The starting design is a 122-residue nanobody modelled against a DUF4325 domain-containing protein from Campylobacterales, whose sequence here may be just one domain. All the structures and binding outcomes that follow come from computation, and none from experiment.

Target: MSVVRIKDFLESDFAGSRKVGEIVREDIQNKLSKRNNGVTLDFVGVNMITQSFGDEIIGIMTRVHGIAFIKHNIRLVNHNNDIKDILNYVVRYSKKHFNEDVA

Starting design: QVQLVESGGGSVQPGESLRLSCQASGRIFGFLDMAWYRQAPGKQRELVARISFLGSTEYGDSAWGRFTISRDNTRNTVYLQMTSLNVEDTAVYYCNGNLDVIPSDLPGSNYWGRGTQVTVSS

Here is the predicted structure of the unmutated complex.
């Protein structure tokens, strides 16, 4: 399973930028294209994220690919409870408000 | 932070009905899977009913088609309508909320109310 270390993209312990989030998302997507084993998001050294950062790194992929894709391909490690809650909320929000059925 | 407060418990006679309510604090209620559990003295806590954040419902064996779970996201409230109550339904009823979706190495956030007592007796 490939690893994306979120702290490597940050200047502090706070992740709030959509610009940084886009770069992280591109790295996640690139690693997913190379392996079928999913991607681990490693939050060591990260104390806080915003909903907008969370939306960029995982919400967009949820809207494009659905919740099942997220459950199968993404795993979180070394996060605190607030980060986990924000990311879970973002995935559920994306499912509830933006998910389109592509039959 | 989510706080859950149950209400509507009480003492009733067999065959009567009660409606339990669970009100949540905070803005994320509409995105929680909500559930009612119950625990009778000397027994393990058991699932009574669950309703997903999308509205899908599931019932435990104890409900036997007598109980209905519903939610009102505008009032941040989940309900358990109980009908045809019998002595075996005597228990503390707990409201539960859960946000988990993404796999992780930590247990998910579960939110529990303090419970409301339901007593069914002659």
């Amino acid at each position: 399973m490939s690893v994306v270390r979120i702290k490597d993209f940050l200047e502090s312990d706070f992740a709030g930028s959509r610009k940084v989030g886009e770069i992280v998302r591109e790295d996640i997507q690139n690693k997913l294209s190379k392996r079928n084993n999913g991607v681990t998001l490693d939050f060591v050294g990260v104390n806080m994220i915003t909903q907008s950062f969370g939306d960029e790194i995982i919400g967009i992929m949820t809207r494009v690919h659905g919740i099942a894709f997220i459950k199968h391909n993404i795993r979180l490690v070394n996060h605190n409870n607030d980060i986990k809650d924000i990311l879970n909320y973002v995935v559920r929000y994306s499912k509830k408000h933006f998910n389109e059925d592509v039959a | 932070q989510v706080q859950l407060v149950e209400s509507g418990g009480g003492s009733v006679q067999p065959g009567e009905s009660l409606r339990l309510s669970c009100q949540a604090s905070g803005r994320i209620f509409g995105f929680l899977d909500m559930a009612w559990y119950r625990q009778a003295p000397g027994k393990q806590r058991e699932l009574v009913a669950r309703i997903s954040f999308l509205g899908s419902t599931e019932y435990g064996d104890s409900a036997w088609g007598r109980f209905t779970i519903s939610r009102d996201n505008t009032r941040n409230t989940v309900y358990l309508q109980m009908t045809s109550l019998n002595v075996e339904d005597t228990a503390v009823y707990y409201c539960n909320g859960n946000l988990d979706v993404i796999p992780s190495d930590l247990p998910g956030s579960n939110y529990w109310g303090r419970g409301t007592q339901v007593t069914v007796s002659s």

Residues are numbered sequentially along each chain, not by an antibody scheme. The nanobody's CDR1 and CDR2 loops rest against a target helix, with binder Phe31 lying among target Tyr89, Arg92, Tyr93 and Lys96, and binder Asp33 forming a salt bridge to Arg92. CDR3 crosses that helix, sets Ile102 into a hydrophobic pocket and runs alongside the target strand carrying Leu76. Each candidate makes one or more swaps in the working design, the best so far, and is compared with it.

## Candidate 1: position 102

Ile102 in CDR3 goes to Phe, and the predicted effect is strongly negative. The isoleucine sits among target Ile58, Ile74, Leu76, Leu87 and Val91, with its backbone hydrogen-bonded to Asn88. With phenylalanine, no reliable binding position emerges. Both residues are hydrophobic, so the likely trouble is shape: a broad, rigid ring may not fit this pocket.

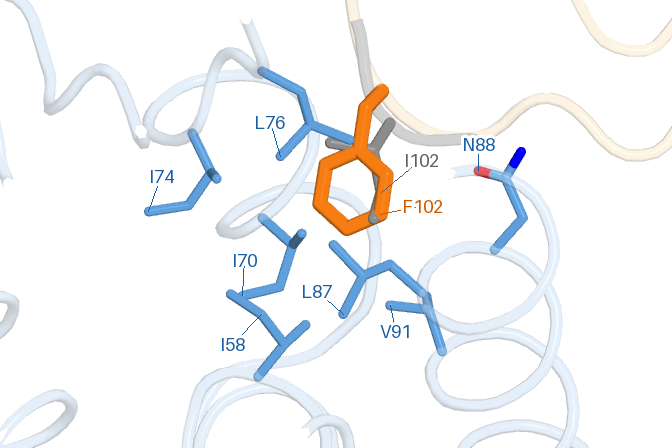
Ile102 to Phe near target Ile58, Leu76, Leu87 and Val91, with the old side chain gray, the new one orange and target residues blue. Only one of the repeated predictions is pictured each time, with dashes for its possible hydrogen bonds; only those that persist from model to model count as bonds in the text.

## Candidate 2: positions 30 and 102

Swapping Gly30 to Ser and Ile102 to Leu has an essentially neutral predicted effect. Ser30 in CDR1 keeps the backbone hydrogen bond to target Lys96. Leu102 loses Ile58 but retains the other pocket contacts, while binder Pro103 gains contact with Arg75. The pocket seems to tolerate another aliphatic side chain of the same size. Neither swap is kept.

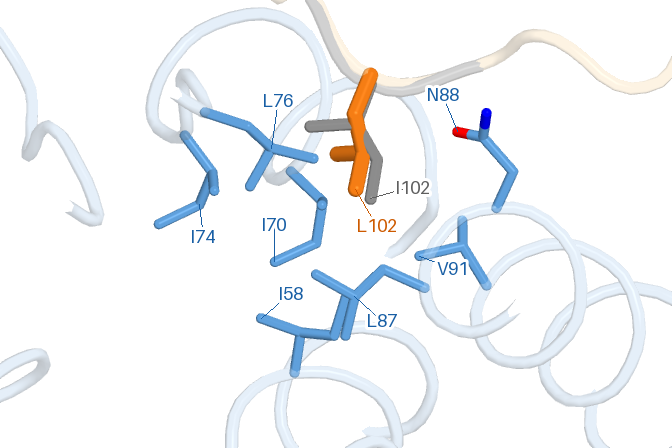
Ile102 to Leu, shown with target Ile58, Ile74, Leu76, Leu87 and Val91.

## Candidate 3: positions 103 and 109

Pro103 to Asn with Ser109 to Ala, both in CDR3, has a large negative predicted effect. Pro103 lies against target Lys71 and pairs its backbone with Leu76, and Ser109 hydrogen-bonds to Asp85. The new sequence cannot be placed with confidence. Losing proline's stiffness or serine's hydroxyl could each be responsible.

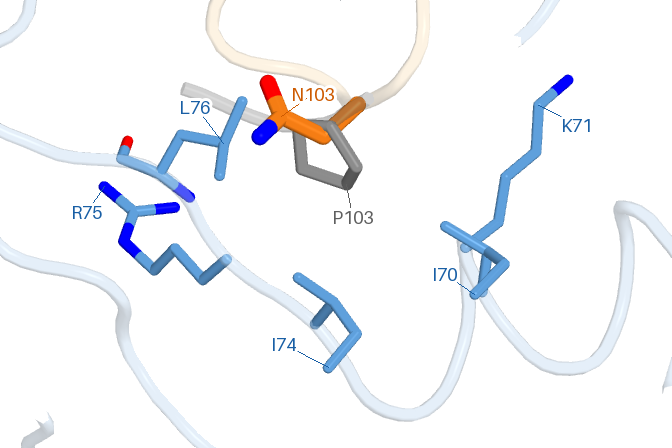
Pro103 to Asn beside target Lys71, Arg75 and Leu76.

## Candidate 4: positions 102 and 105

Here Ile102 becomes Leu and Asp105 becomes Val, for a sharply negative predicted effect. The complex is too uncertain to read new contacts from. Originally, Ile102 occupies the pocket, while Asp105 pairs backbones with target Leu76 and touches Val77. Because leucine was tolerated in candidate 2, suspicion falls on the valine, which removes a charge and restricts the backbone, though it is not tested alone.

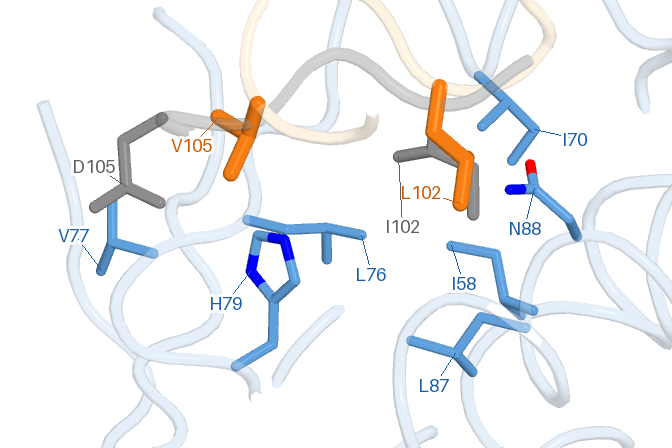
Ile102 to Leu and Asp105 to Val, with target Ile58, Leu76, Val77 and Leu87.

## Candidate 5: position 106

Leu106 in CDR3 is swapped to Gly, and the predicted effect is positive. The leucine rests against target His79 and makes a backbone hydrogen bond to Lys84, whereas glycine only grazes Lys84. Binder Ser104 also loses its hydrogen bond to His79, and Asp105 its contact with Val77. These losses do not explain a gain, but glycine's backbone freedom may let the loop turn with less strain. This becomes the working design.

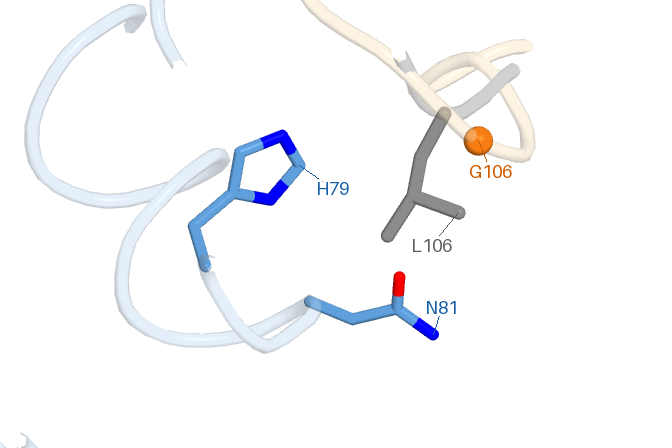
Leu106 to Gly near target His79 and Asn81.

## Candidate 6: positions 53 and 105

The predicted effect of Phe53 to Leu plus Asp105 to Glu is heavily negative. In CDR2, Phe53 covers target Arg92, Lys95 and Lys96. Leucine reaches only Arg92, and neighboring binder Leu54 loses both lysines. The long carbon stems of these basic residues can support a ring, so this loss may matter. Meanwhile, Glu105 gives up the backbone pairing with Leu76 and gains contacts with Val77, Asn78 and Lys84. Either change could carry the cost.

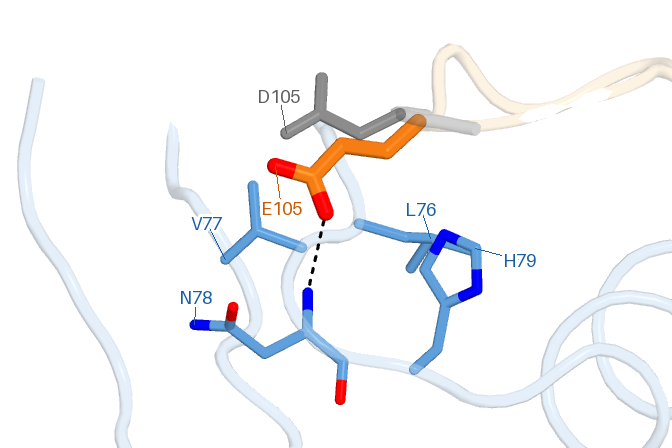
Asp105 to Glu alongside target Leu76, Val77, Asn78 and His79.

## Candidate 7: positions 31 and 104

Changing both Phe31 and Ser104 to Trp gives a strongly negative predicted effect. Phe31 nestles among target Tyr89, Arg92, Tyr93 and Lys96, while Ser104 fits against Leu76 and His79 and hydrogen-bonds to Lys84. With the tryptophans, no dependable arrangement is found. Crowding at either site is plausible, especially where the largest side chain replaces a small one.

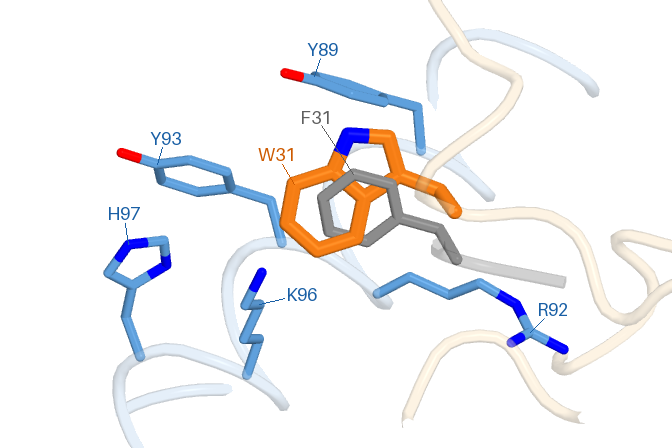
Phe31 to Trp among target Tyr89, Arg92, Tyr93, Lys96 and His97.

## Candidate 8: position 32

Leu32 to Ile, in CDR1, is about neutral in its predicted effect. Either residue merely brushes target Arg92, so little at the interface seems to depend on its branching. Elsewhere, binder Leu99 gains contact with Arg92, Asp100 bonds to Asn88, and a backbone hydrogen bond to Lys84 passes from Pro107 to Gly106. The working design stays as it is.

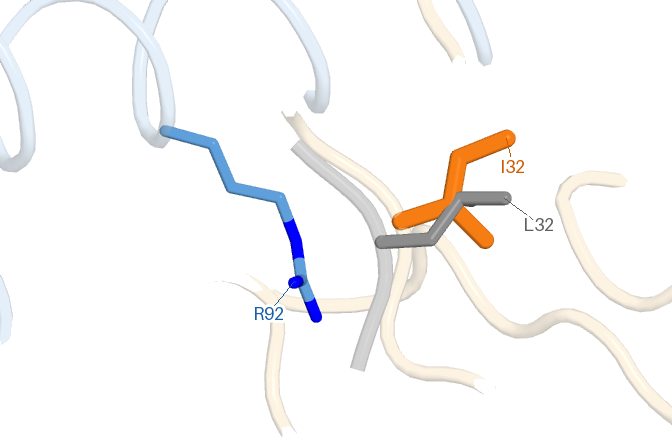
Leu32 to Ile next to target Arg92.

## Candidate 9: positions 105 and 109

With Asp105 to His and Ser109 to Asp, the predicted effect is negative. His105 touches target Val77 but lacks the aspartate's backbone hydrogen bonds to Leu76 and His79. Asp109 meets Lys84 and bonds to Asn88, yet it replaces serine's hydrogen bond to target Asp85 with a nearby negative charge. Repulsion between the carboxylates is a reasonable suspect, as are the lost backbone bonds.

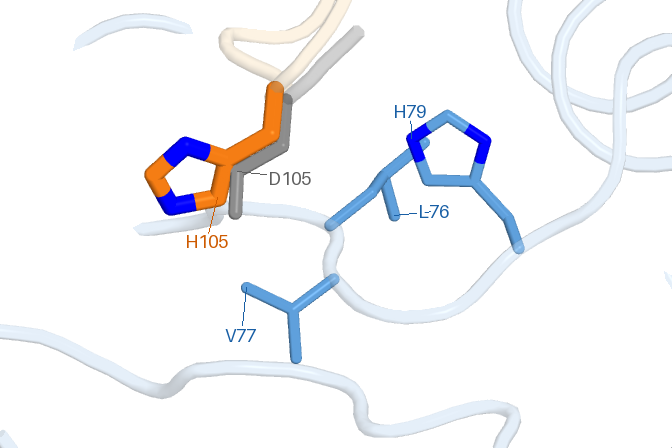
Asp105 to His with target Leu76, Val77 and His79.

## Candidate 10: position 99

Leu99 in CDR3 becomes Tyr, with a large negative predicted effect. Leucine lies against target Asp85 and Asn88 and makes a backbone hydrogen bond to Arg92. Tyrosine keeps these, spreads onto Tyr89 and Arg92, and bonds to the Tyr89 backbone. Binder Val101 shifts from Arg92 toward Ile67 and Asn88. The contacts offer no clear explanation, although the bulkier ring may disturb how the loop sits. More contact need not make a better design.

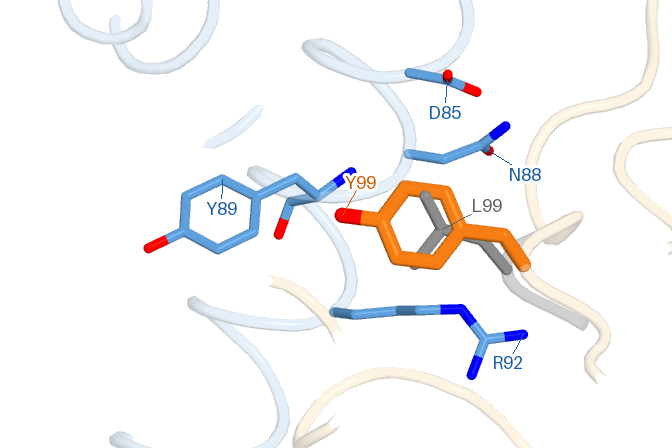
Leu99 to Tyr against target Asp85, Asn88, Tyr89 and Arg92.

## Candidate 11: positions 30, 32 and 52

Gly30 to Asp, Leu32 to Ile and Ser52 to Arg together have a positive predicted effect. Asp30 loses glycine's backbone hydrogen bond to target Lys96 and stays only loosely beside it. Position 32 still skims Arg92, and position 52 in CDR2 has no lasting target contact either way. Binder Leu99 gains Arg92, and Gly106 and Gly108 replace Pro107 in backbone bonding to Lys84.

Ile32 alone was neutral, which points toward the other swaps or the combination. Asp30 may suit the nearby positive charge, but the contacts leave the cause open. All three swaps enter the working design.

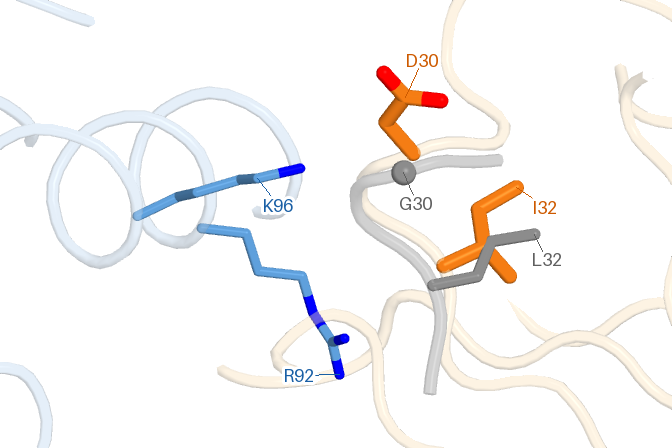
Gly30 to Asp and Leu32 to Ile near target Arg92 and Lys96.

## Candidate 12: positions 103 and 109

Pro103 goes to Ile and Ser109 to Asn, and the predicted effect is severely negative. In the working design, Pro103 meets target Lys71 and Leu76, while Ser109 touches Lys84 and hydrogen-bonds to Asp85 and Asn88. The candidate has no trustworthy placement. Isoleucine is nonpolar and asparagine can still hydrogen-bond, so the particular shape of proline or serine may be what matters.

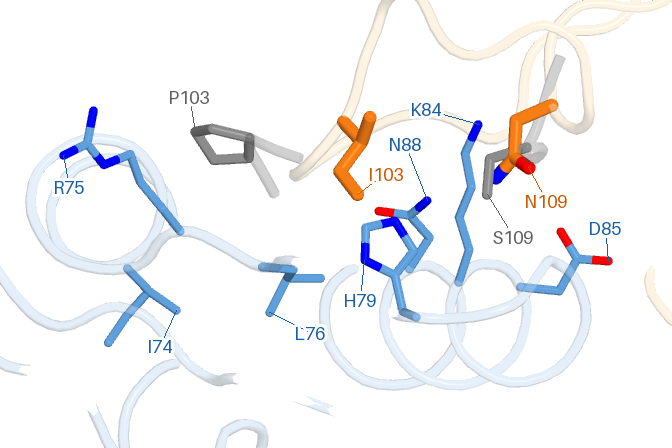
Pro103 to Ile and Ser109 to Asn, with target Arg75, Leu76, Lys84, Asp85 and Asn88.

## Candidate 13: positions 100 and 111

For Asp100 to Asn with Tyr111 to Trp, both in CDR3, the predicted effect is positive. The salt bridge to target Lys84 becomes a neutral hydrogen bond, and the backbone bond to Arg92 remains. Trp111 loses tyrosine's hydrogen bond to Asp85 and hardly reaches it. Binder Val101 trades Arg92 for Asn88, Pro103 gains Arg75, and Asp105 loses its backbone pairing with Leu76.

Removing a negative charge from a loop that passes target Asp85 might help, or tryptophan might support the loop, but neither is isolated. Both swaps are carried forward.

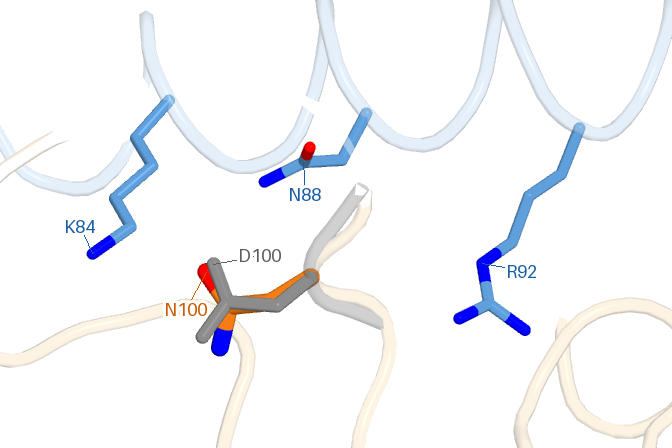
Asp100 to Asn with target Lys84, Asn88 and Arg92.

## Candidate 14: position 102

Ile102 to Tyr has a strongly negative predicted effect. The isoleucine now touches target Ile70 as well as Ile58, Ile74, Leu76, Leu87 and Val91, but the tyrosine version yields no credible complex. Together with phenylalanine, this suggests that the pocket has little room for a ring. Burying a hydroxyl among hydrocarbons could add a further cost.

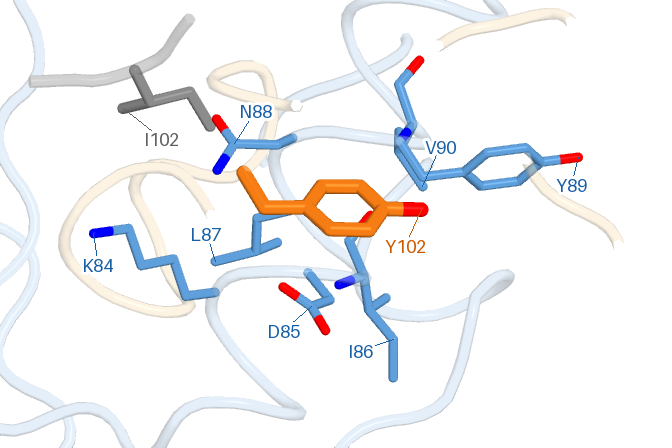
Ile102 to Tyr, with the variant laid onto the earlier design's pose, near target Lys84, Leu87 and Asn88.

## Candidate 15: positions 30, 108 and 109

This candidate swaps Asp30 to Glu, Gly108 to Ala and Ser109 to Tyr, and its predicted effect is deeply negative. The longer Glu30 forms a salt bridge with target Lys96. Ala108 loses glycine's light contacts with Asn81, Lys84 and Asp85. Tyr109 touches Asn81 and still bonds to Asp85, but gives up Lys84, Asn88 and the backbone bond to Asp85. Binder Gly106 also loses its bond to Lys84. Added bulk may push this part of CDR3 out of place, outweighing any benefit from the salt bridge.

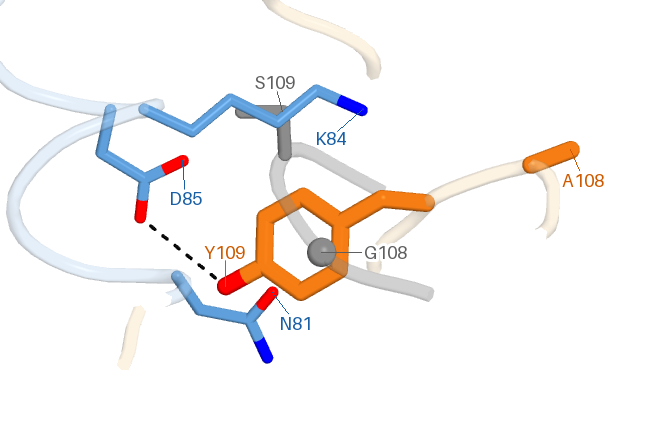
Ser109 to Tyr and Gly108 to Ala, with the old binder laid onto the new pose, beside target Asn81, Lys84 and Asp85.

## Candidate 16: positions 103, 104 and 108

Combining Pro103 to Gln, Ser104 to Asp and Gly108 to Tyr has a large negative predicted effect. Gln103 keeps target Arg75 and Leu76, but exchanges proline's packing against Lys71 for a bond to its backbone. Asp104 gains a salt bridge to Lys84 and a hydrogen bond to His79, while Tyr108 only grazes Lys84. Backbone bonds from binder Gly106 to Lys84 and from Ser109 to Asp85 disappear. Replacing a proline and a glycine may alter the loop's preferred shape, though no single swap can be blamed.

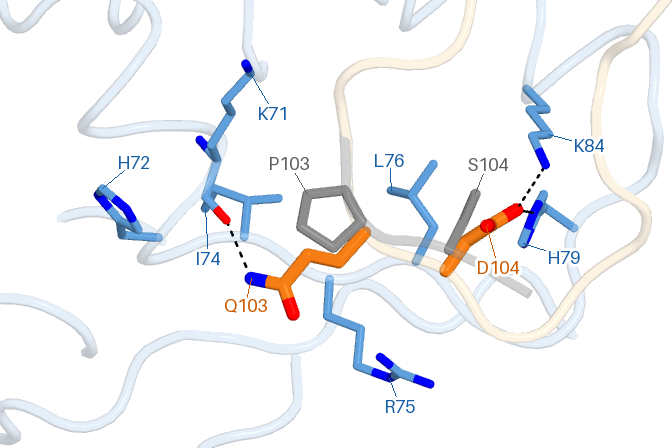
Pro103 to Gln and Ser104 to Asp, with target Lys71, Arg75, Leu76, His79 and Lys84.

## Candidate 17: positions 28, 53 and 103

Ile28 to Leu, Phe53 to Tyr and Pro103 to Ala give a strongly negative predicted effect. Beforehand, Ile28 in CDR1 touches target Tyr89, Phe53 lies over Arg92 and Lys95, and Pro103 meets Lys71, Arg75 and Leu76. Afterward, the binder's position is unresolved. The first two swaps are chemically modest, making the lost proline a plausible but unproven cause.

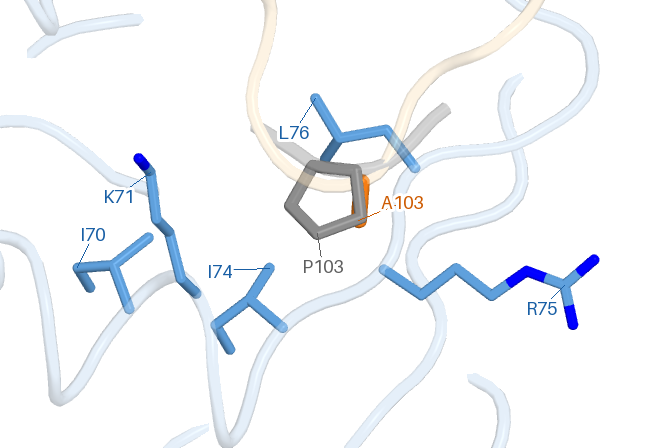
Pro103 to Ala near target Lys71, Arg75 and Leu76.

## The resulting design

The best design is candidate 13, which carries Gly30 to Asp, Leu32 to Ile, Ser52 to Arg, Asp100 to Asn, Leu106 to Gly and Tyr111 to Trp. Relative to the start, the predicted effect is strongly positive, and the interface is modelled with confidence.

Final design: QVQLVESGGGSVQPGESLRLSCQASGRIFDFIDMAWYRQAPGKQRELVARIRFLGSTEYGDSAWGRFTISRDNTRNTVYLQMTSLNVEDTAVYYCNGNLNVIPSDGPGSNWWGRGTQVTVSS

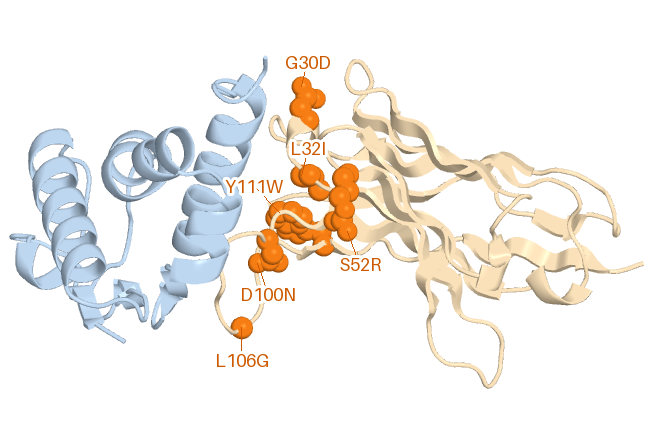
The whole final complex, with the target pale blue, the binder pale orange and side chains that differ from the start as orange spheres.

## What this target wants

The predictions favor a branched aliphatic residue at binder position 102, in the pocket around target Leu76, Leu87 and Val91. Beside it, the preferred design has Leu99 and Val101 against the helix, and Asn100 bonding to Lys84 and Arg92. Binder Phe31 and Phe53 supply rings for the surface from Tyr89 to Lys96, and Asp33 pairs with Arg92, although these positions are never varied alone.

Further along CDR3, the predictions favor glycine over leucine at 106. They also favor keeping Pro103 against the target strand, Asp105 (now salt-bridged to Arg75), and the small Ser104, Gly108 and Ser109. Every candidate that replaces one of those five fares worse, though always with other swaps present.

The choices they disfavor most clearly are an aromatic ring at 102 and tyrosine at 99, with weaker evidence against a negative charge beside target Asp85 or extra bulk at 104, 108 and 109. Here, preserving the fit of CDR3 appears to count for more than adding contacts or salt bridges.